Scientist: The site on small ribosomal subunit protein bS6 mixes greasy side chains with acidic and basic ones. How does a nanobody cover the first kind without stranding the charges away from water?

The target sequence is: MHQYELMVILDPEIDERTVAPSLDKFLNVVRNDGGTIDNVDIWGRRRLAYEINKKSEGIYAVVQLTATGDTTKELDRQLKLSEAVMRTKVLRADEAIAQVAAAQKRADEKAARKAAAAEKTVTEKVGV

The starting nanobody is: EVQLVESGGGLVQPGGSLRLSCAASGFTFSSSHMSWVRQAPGKGLEWIGRISDEGSTDYNPSLKSLVTISRDNSKNTLYLQMNSLRAEDTATYYCAKDRDDFDFGPFVSAMEYWGQGTTVTVSS

Predicted structure:
Amino acid sequence: MHQYELMVILDPEIDERTVAPSLDKFLNVVRNDGGTIDNVDIWGRRRLAYEINKKSEGIYAVVQLTATGDTTKELDRQLKLSEAVMRTKVLRADEAIAQVAAAQKRADEKAARKAAAAEKTVTEKVGV
Amino acid sequence: EVQLVESGGGLVQPGGSLRLSCAASGFTFSSSHMSWVRQAPGKGLEWIGRISDEGSTDYNPSLKSLVTISRDNSKNTLYLQMNSLRAEDTATYYCAKDRDDFDFGPFVSAMEYWGQGTTVTVSS
């Protein structure tokens, strides 16, 4: 299984209070396949970069989840059938997490080499 | 090679303010969209906000009242001003270069390059 981000843009005319329960119903695809829903963040109404269905706003929801690729494809398919859903996007998040970890590791290694070089300089002055 | 180096982190008391900097090199900073992302201990990556190449900003609604993103293209530097800090704002803060497609805005998965991070601790 892999970590994913899902973005859903919903029709701005729906009641915002129905967004969480409606989305949770779709997310059962993930739970039923043994995945997990790690976070659900409903951002509310936001301006769109371009019109979708002649609307300039949408209700944004961002979901972090752990699932198989097949499960995320099925989730995306089900969301796209809903008239309330204007747009969906699913991206793998584990590469971004790994890039962040790798960048931190390179910074730690650079600091360690600098410290070792300083230590070696002191040792050379004493030993030779 | 692309480098993003954050600085300005440290220990700050609750209610305090802090300004983080991100020095950029290896790409055309003035034509790039940039983001700030944070990771609290034991938590996932949380997108804070972005600034377009033209200076337009967009923020995570839960953080909008606490943060301001700015840029100085003459110094190839991105900034994050944080105010009224709380213990829950304790995290490692990352500078990231967005994709050129602004439509992906809130996705941490869509970042092209990441900085090394700078740690902010909010504690009394």

Colleague: Every structure and outcome here is computed, so treat each as plausible but unconfirmed by measurement. Numbering runs sequentially along each chain, without an antibody scheme. At the start, the binder's CDR3 loop lies across the target's strands, its CDR2 meets target R46, and its framework rests on target W43 and the helix around V100. This is our working design until a variant betters it.

Scientist: Binder D103 forms a salt bridge with target R87, and binder F107 rests on target E5, L6, M7, K89 and L91. Is binding preserved in the D103W+F107Y variant?

Colleague: No, it's predicted to be reduced. The variant has no reliable placement on the target, so its contacts are unknown. Losing the charge pair or burying a new hydroxyl could each be costly.

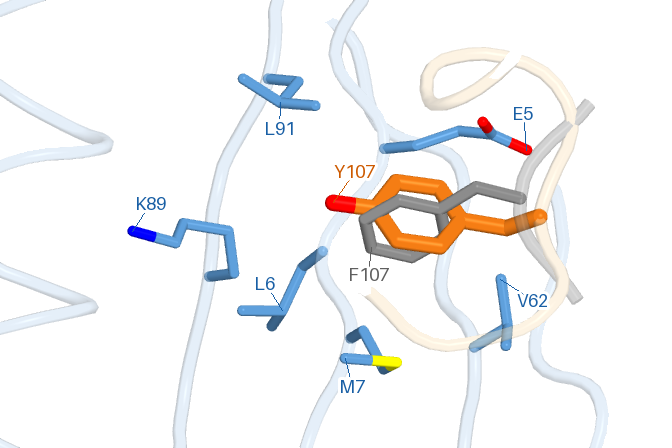
Binder F107Y beside target E5, M7, K89 and L91, with the old side chain gray, the new one orange and target residues blue. Here and below, any dashes link polar atoms that lie close in one sampled model; the discussion ignores those that don't recur across predictions.

Scientist: D103E+F107Y retains the negative charge that pairs with target R87. Does the binder become less sticky?

Colleague: Yes, less sticky in the prediction, again without a dependable pose. The shared tyrosine is the natural suspect, though it is never tried alone. The starting sequence remains the working design.

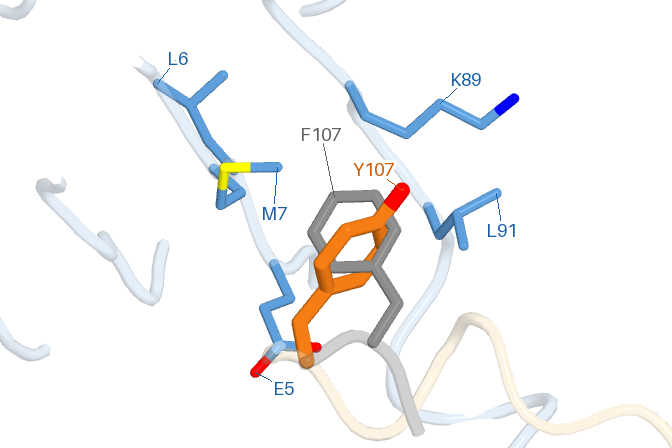
Binder F107Y among target E5, L6, M7, K89 and L91.

Scientist: F107M+V108I replaces that same phenylalanine and its neighbor, whose backbone hydrogen-bonds to target E5. Does this variant bind more tightly than the working design?

Colleague: Yes, it's modelled to bind more tightly, and both replacements carry forward. Binder M107 touches the same target residues as the ring did, and I108 keeps the backbone bond. The contacts don't explain the gain, though flexible methionine may fit this surface more comfortably.

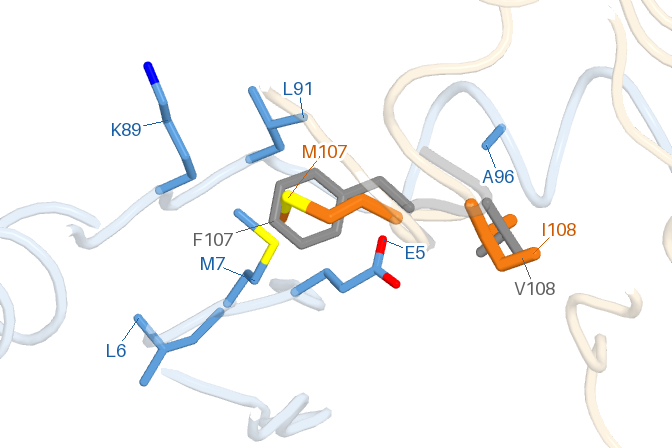
Binder F107M+V108I with target E5, M7, K89, L91 and A96.

Scientist: Binder Y59 bonds through its backbone to target R46. Binder S109 hydrogen-bonds to target E5 and the R92 backbone, and touches L91. Does binding survive Y59W+S109F?

Colleague: Predicted binding is reduced, and no trustworthy pose emerges. Phenylalanine may be too large for the serine's place, but the tryptophan could also contribute.

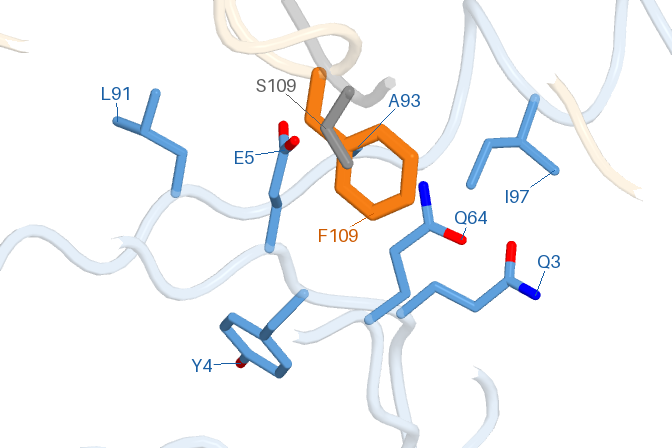
Binder S109F near target E5, Q64, L91, A93 and I97.

Scientist: Binder G105 only grazes target M7, while binder P106 sits against target W43 and Y60. With G105P+P106G, does the binder lose stickiness?

Colleague: No, it's expected to become stickier, and this becomes the working design. P105 now rests on target Y60, while G106 just brushes target E5 and W43. Binder D101 gains a salt bridge with target K89, and binder F104 reaches target T88. Moving the rigid proline probably reshapes the loop and seats its neighbors better.

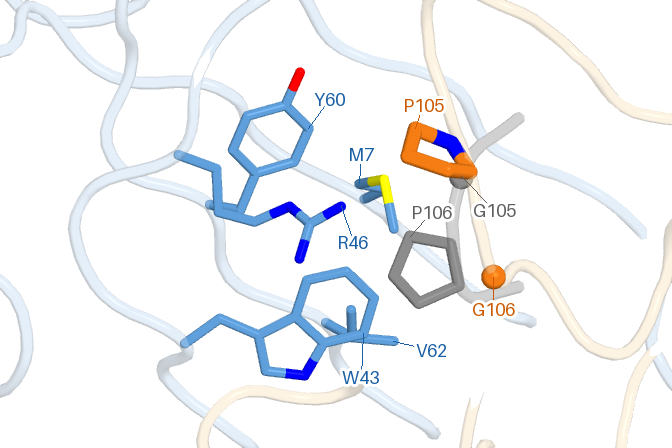
Binder G105P+P106G beside target M7, W43, R46 and Y60.

Scientist: Binder H33, in CDR1, has no lasting target contact, and D103 still leans on and pairs with target R87. Does H33W+D103I bind more tightly than the working design?

Colleague: Yes, more tightly by prediction, so both are kept. I103 gives up the salt bridge, lies against target loop residues Y50 and I52, and makes a backbone hydrogen bond to target Y60. A nonpolar side chain there plausibly earns more than an exposed charge pair. Binder W33 makes no steady contact either, although an indirect contribution remains possible.

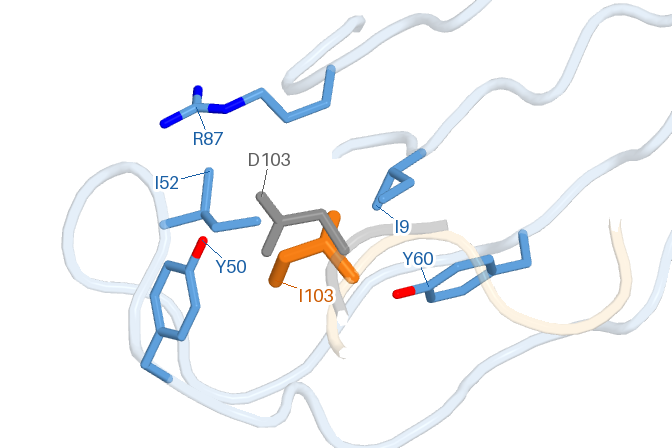
Binder D103I with target I9, Y50, I52, Y60 and R87.

Scientist: Binder F104 covers target M7, I9, R87, T88 and K89, and binder P105 meets target Y60. Is binding preserved with F104D+P105Y?

Colleague: No, computed binding falls. D104 pairs with target R87 and K89 and hydrogen-bonds to Y50, while binder Y105 touches target W43, R46 and Y60 and bonds to R46. However, the salt bridges from binder D58 to target R46 and binder D101 to target K89 disappear. The new polar contacts may simply displace existing ones while sacrificing the phenylalanine's broad coverage.

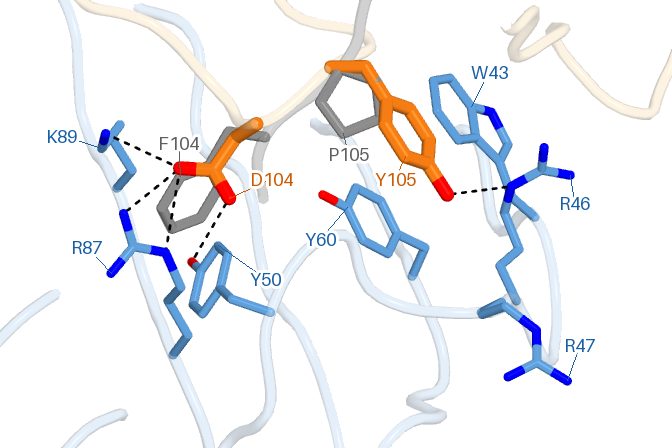
Binder F104D+P105Y among target W43, R46, Y50, Y60, R87 and K89.

Scientist: Binder S109 has its hydrogen bonds to target E5 and R92, and binder A110 skims target L91. Does S109I+A110N make the binder less sticky?

Colleague: Yes, less sticky as modelled. I109 retains the backbone bond to target E5 and contact with L91, but loses the serine's other bonds. Binder N110 finds no stable partner, and binder M107 slips off target L91. The branched isoleucine may crowd this stretch.

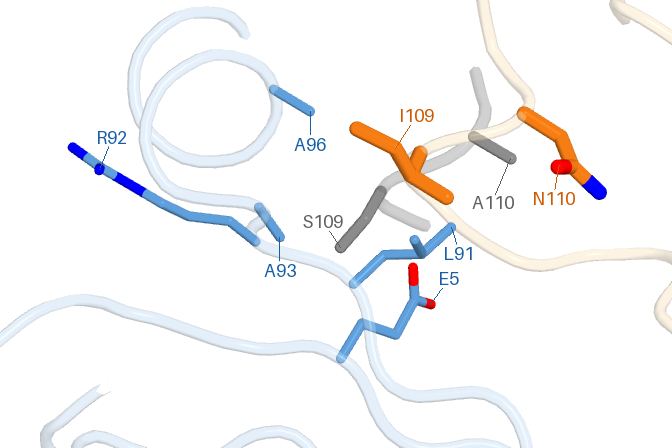
Binder S109I+A110N near target E5, L91, R92 and A93.

Scientist: E54G+R99L+S109A changes that serine along with two binder residues that have no steady hold on the target. Is binding tighter than in the working design?

Colleague: Yes, it's predicted to be tighter, and all three carry forward. A109 keeps the backbone bond to target E5 and nestles against L91 and A93, so the hydroxyl seems dispensable. Binder G54 and L99 still lack steady contacts but might influence loop shape, so alanine can't take sole credit.

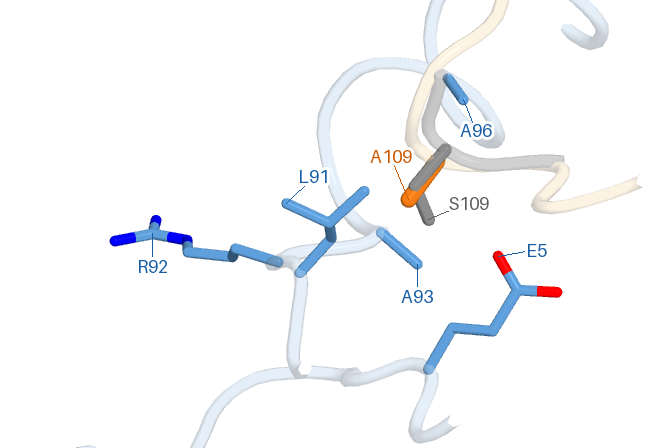
Binder S109A beside target E5, L91, R92 and A93.

Scientist: Binder D101 pairs with target K89, and binder F104 spans the patch around target M7 and T88. Does binding hold up in D101S+F104Y?

Colleague: No, it's expected to weaken. Y104 keeps the ring's contacts and adds a hydrogen bond to the target T88 backbone. But binder S101 loses the salt bridge, and binder I103 leaves target I52. The extra bond apparently doesn't cover those losses.

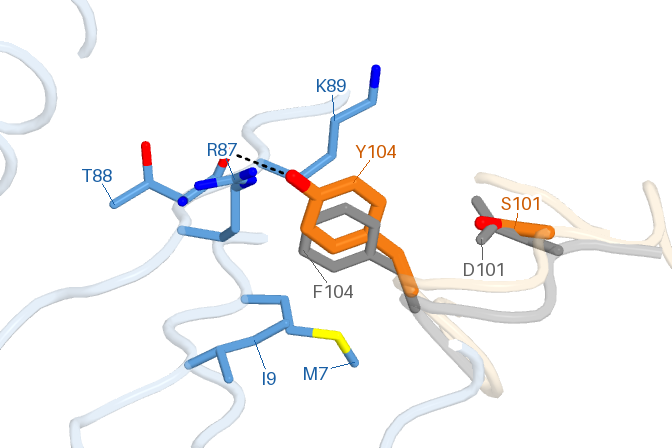
Binder D101S+F104Y with target M7, I9, R87, T88 and K89.

Scientist: Binder I103 touches target Y50 and I52 and bonds to Y60, while binder M107 lies over target E5, M7, K89 and L91. Is I103P+M107L less sticky?

Colleague: Yes, far less sticky in the prediction. L107 keeps methionine's partners, but P103 holds only target Y50, and binder D101 loses its salt bridge. Proline has no backbone amide hydrogen and restricts the chain, which could explain the missing bond to target Y60. The leucine may share the blame.

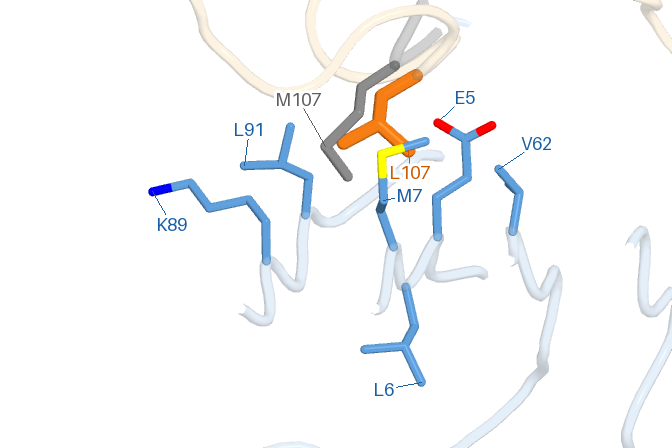
Binder M107L among target E5, M7, V62, K89 and L91.

Scientist: I103D+I108V restores two starting residues, replacing the isoleucine on target Y50 and I52 and the one against target E5. Does it bind more tightly than the working design?

Colleague: No, less tightly as computed. D103 recovers the salt bridge with target R87 and hydrogen-bonds to Y50, but loses target I52 and the Y60 bond. Binder V108 keeps only its backbone bond to target E5. This suggests that the isoleucines together are worth more than the recovered charge pair.

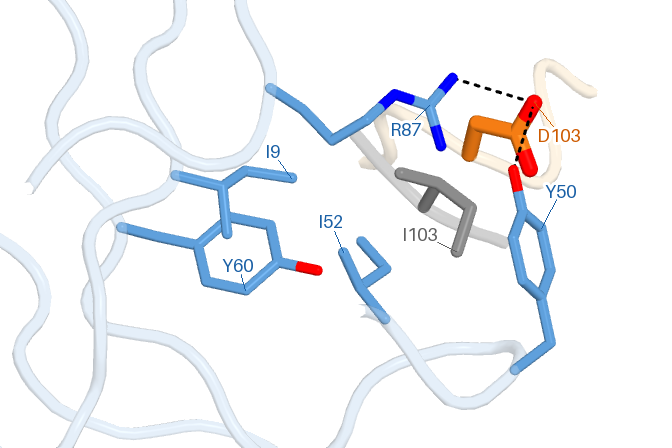
Binder I103D beside target Y50, I52, Y60 and R87.

Scientist: The backbones of binder Y59 and A109 bond to target R46 and E5 respectively, and binder F104 covers the patch around target M7. Is binding preserved with Y59Q+F104I+A109Q?

Colleague: No, predicted binding drops sharply, with no credible pose to read contacts from. Removing the broad ring and lengthening the small residue at binder position 109 are both plausible causes, but the three replacements can't be separated.

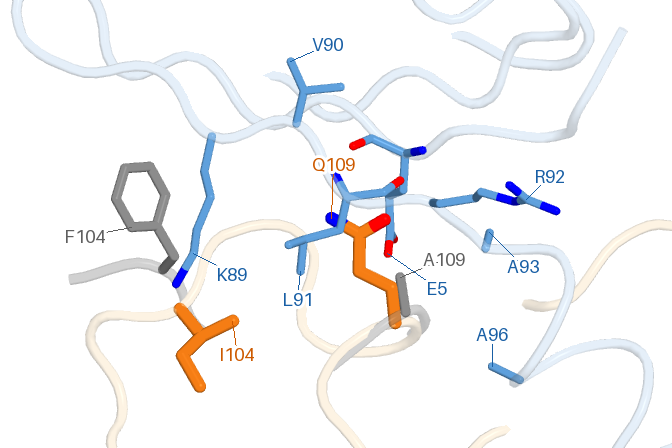
Binder F104I+A109Q laid onto the earlier design's pose, near target E5, K89, L91 and A93.

Scientist: Binder I108 both touches and bonds to target E5, and binder Y113 hardly reaches target Q99. Does I108W+Y113G cost stickiness?

Colleague: Yes, the modelled binder is much less sticky, and its placement is uncertain. Tryptophan may be too bulky beside target E5, or glycine may loosen the base of CDR3.

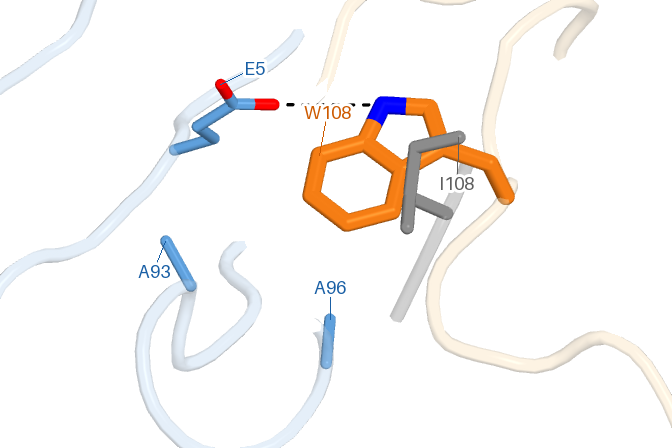
Binder I108W with target E5, A93 and A96.

Scientist: Binder P105 rests on target Y60, and binder A109 on target L91 and A93. Does P105G+A109S bind more tightly than the working design?

Colleague: No, it's predicted to bind far less tightly. G105 trades the contact with target Y60 for a backbone bond to R46. Binder S109 adds a hydrogen bond to target E5, while binder I108 stops packing there. Serine also appears in earlier working designs, so I suspect the loss of proline's stiffness, though that isn't isolated.

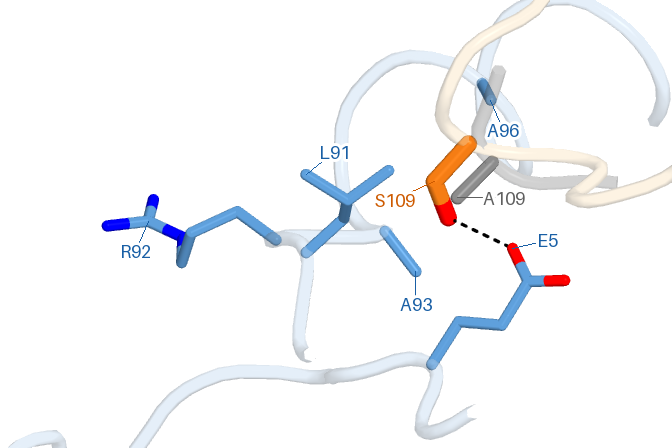
Binder A109S near target E5, L91, R92 and A93.

Scientist: Binder I103 and P105 engage target Y50, I52 and Y60, while binder E112 merely brushes target Q99. With I103N+P105L+E112R, does the binder become less sticky?

Colleague: Yes, much less sticky by prediction. N103 keeps the bond to target Y60 and adds bonds to the A49 and Y50 backbone, but leaves I52. Binder L105 touches target W43 and Y60, and binder R112 stays marginal. The contacts alone don't explain so large a drop, but burying a polar group and freeing the loop may both cost.

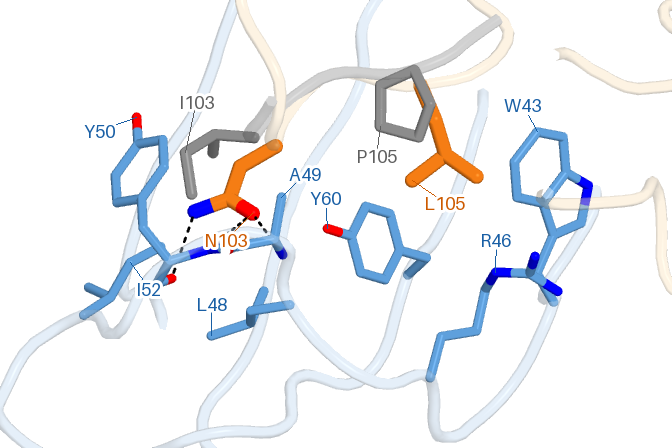
Binder I103N+P105L among target W43, L48, A49, Y50, I52 and Y60.

Scientist: Binder M107 spans target E5, M7, K89 and L91, with binder A110 at the edge of that leucine. Is binding preserved in M107I+A110G?

Colleague: No, computed binding is greatly reduced. I107 reaches only target M7 and K89, and binder G110 has no steady contact. Binder F102 and I103 also lose target A49 and I52 respectively. Branched isoleucine probably lacks methionine's reach, and glycine may add unhelpful flexibility.

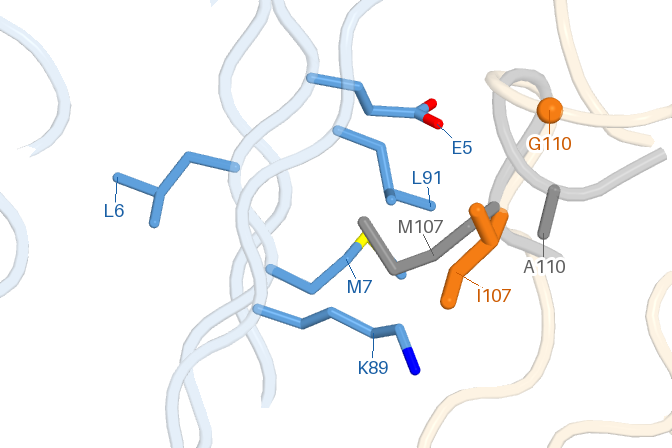
Binder M107I+A110G beside target E5, L6, M7, K89 and L91.

Scientist: Which design comes out best overall?

Colleague: The one carrying H33W+E54G+R99L+D103I+G105P+P106G+F107M+V108I+S109A. It is predicted to bind far better than the start, with a confidently modelled interface.

Its sequence is: EVQLVESGGGLVQPGGSLRLSCAASGFTFSSSWMSWVRQAPGKGLEWIGRISDGGSTDYNPSLKSLVTISRDNSKNTLYLQMNSLRAEDTATYYCAKDLDDFIFPGMIAAMEYWGQGTTVTVSS

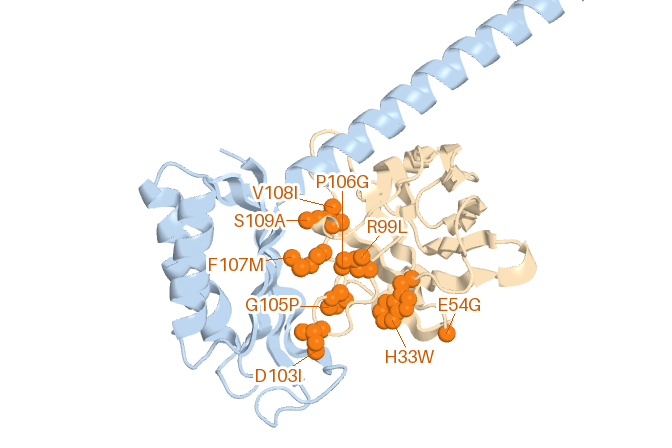
The whole final complex, with the target pale blue, the binder pale orange and side chains that differ from the start as orange spheres.

Scientist: So what does this target want from a binder?

Colleague: The predictions favor a largely nonpolar CDR3 with a well-defined shape. That means isoleucine at 103 against target Y50 and I52, phenylalanine at 104 across the strands, and proline at 105 on target Y60, followed by glycine. They favor long, unbranched methionine at 107, then isoleucine at 108 and small alanine at 109, both bonding through their backbones to target E5.

Around that core, acidic binder D58 and D101 pair with target R46 and K89. Binder W47 and P61 cover target W43, while binder L45, Y94 and W114 meet the target helix around V100.

Because the replacements come in groups, single-position preferences remain inferences. Still, the predictions discourage bulk at binder position 109, tryptophan at 108, tyrosine or branched side chains at 107, polar residues or proline at 103, and removing the proline at 105. Extra hydrogen bonds and salt bridges repeatedly fail to help when packing or loop shape is given up for them.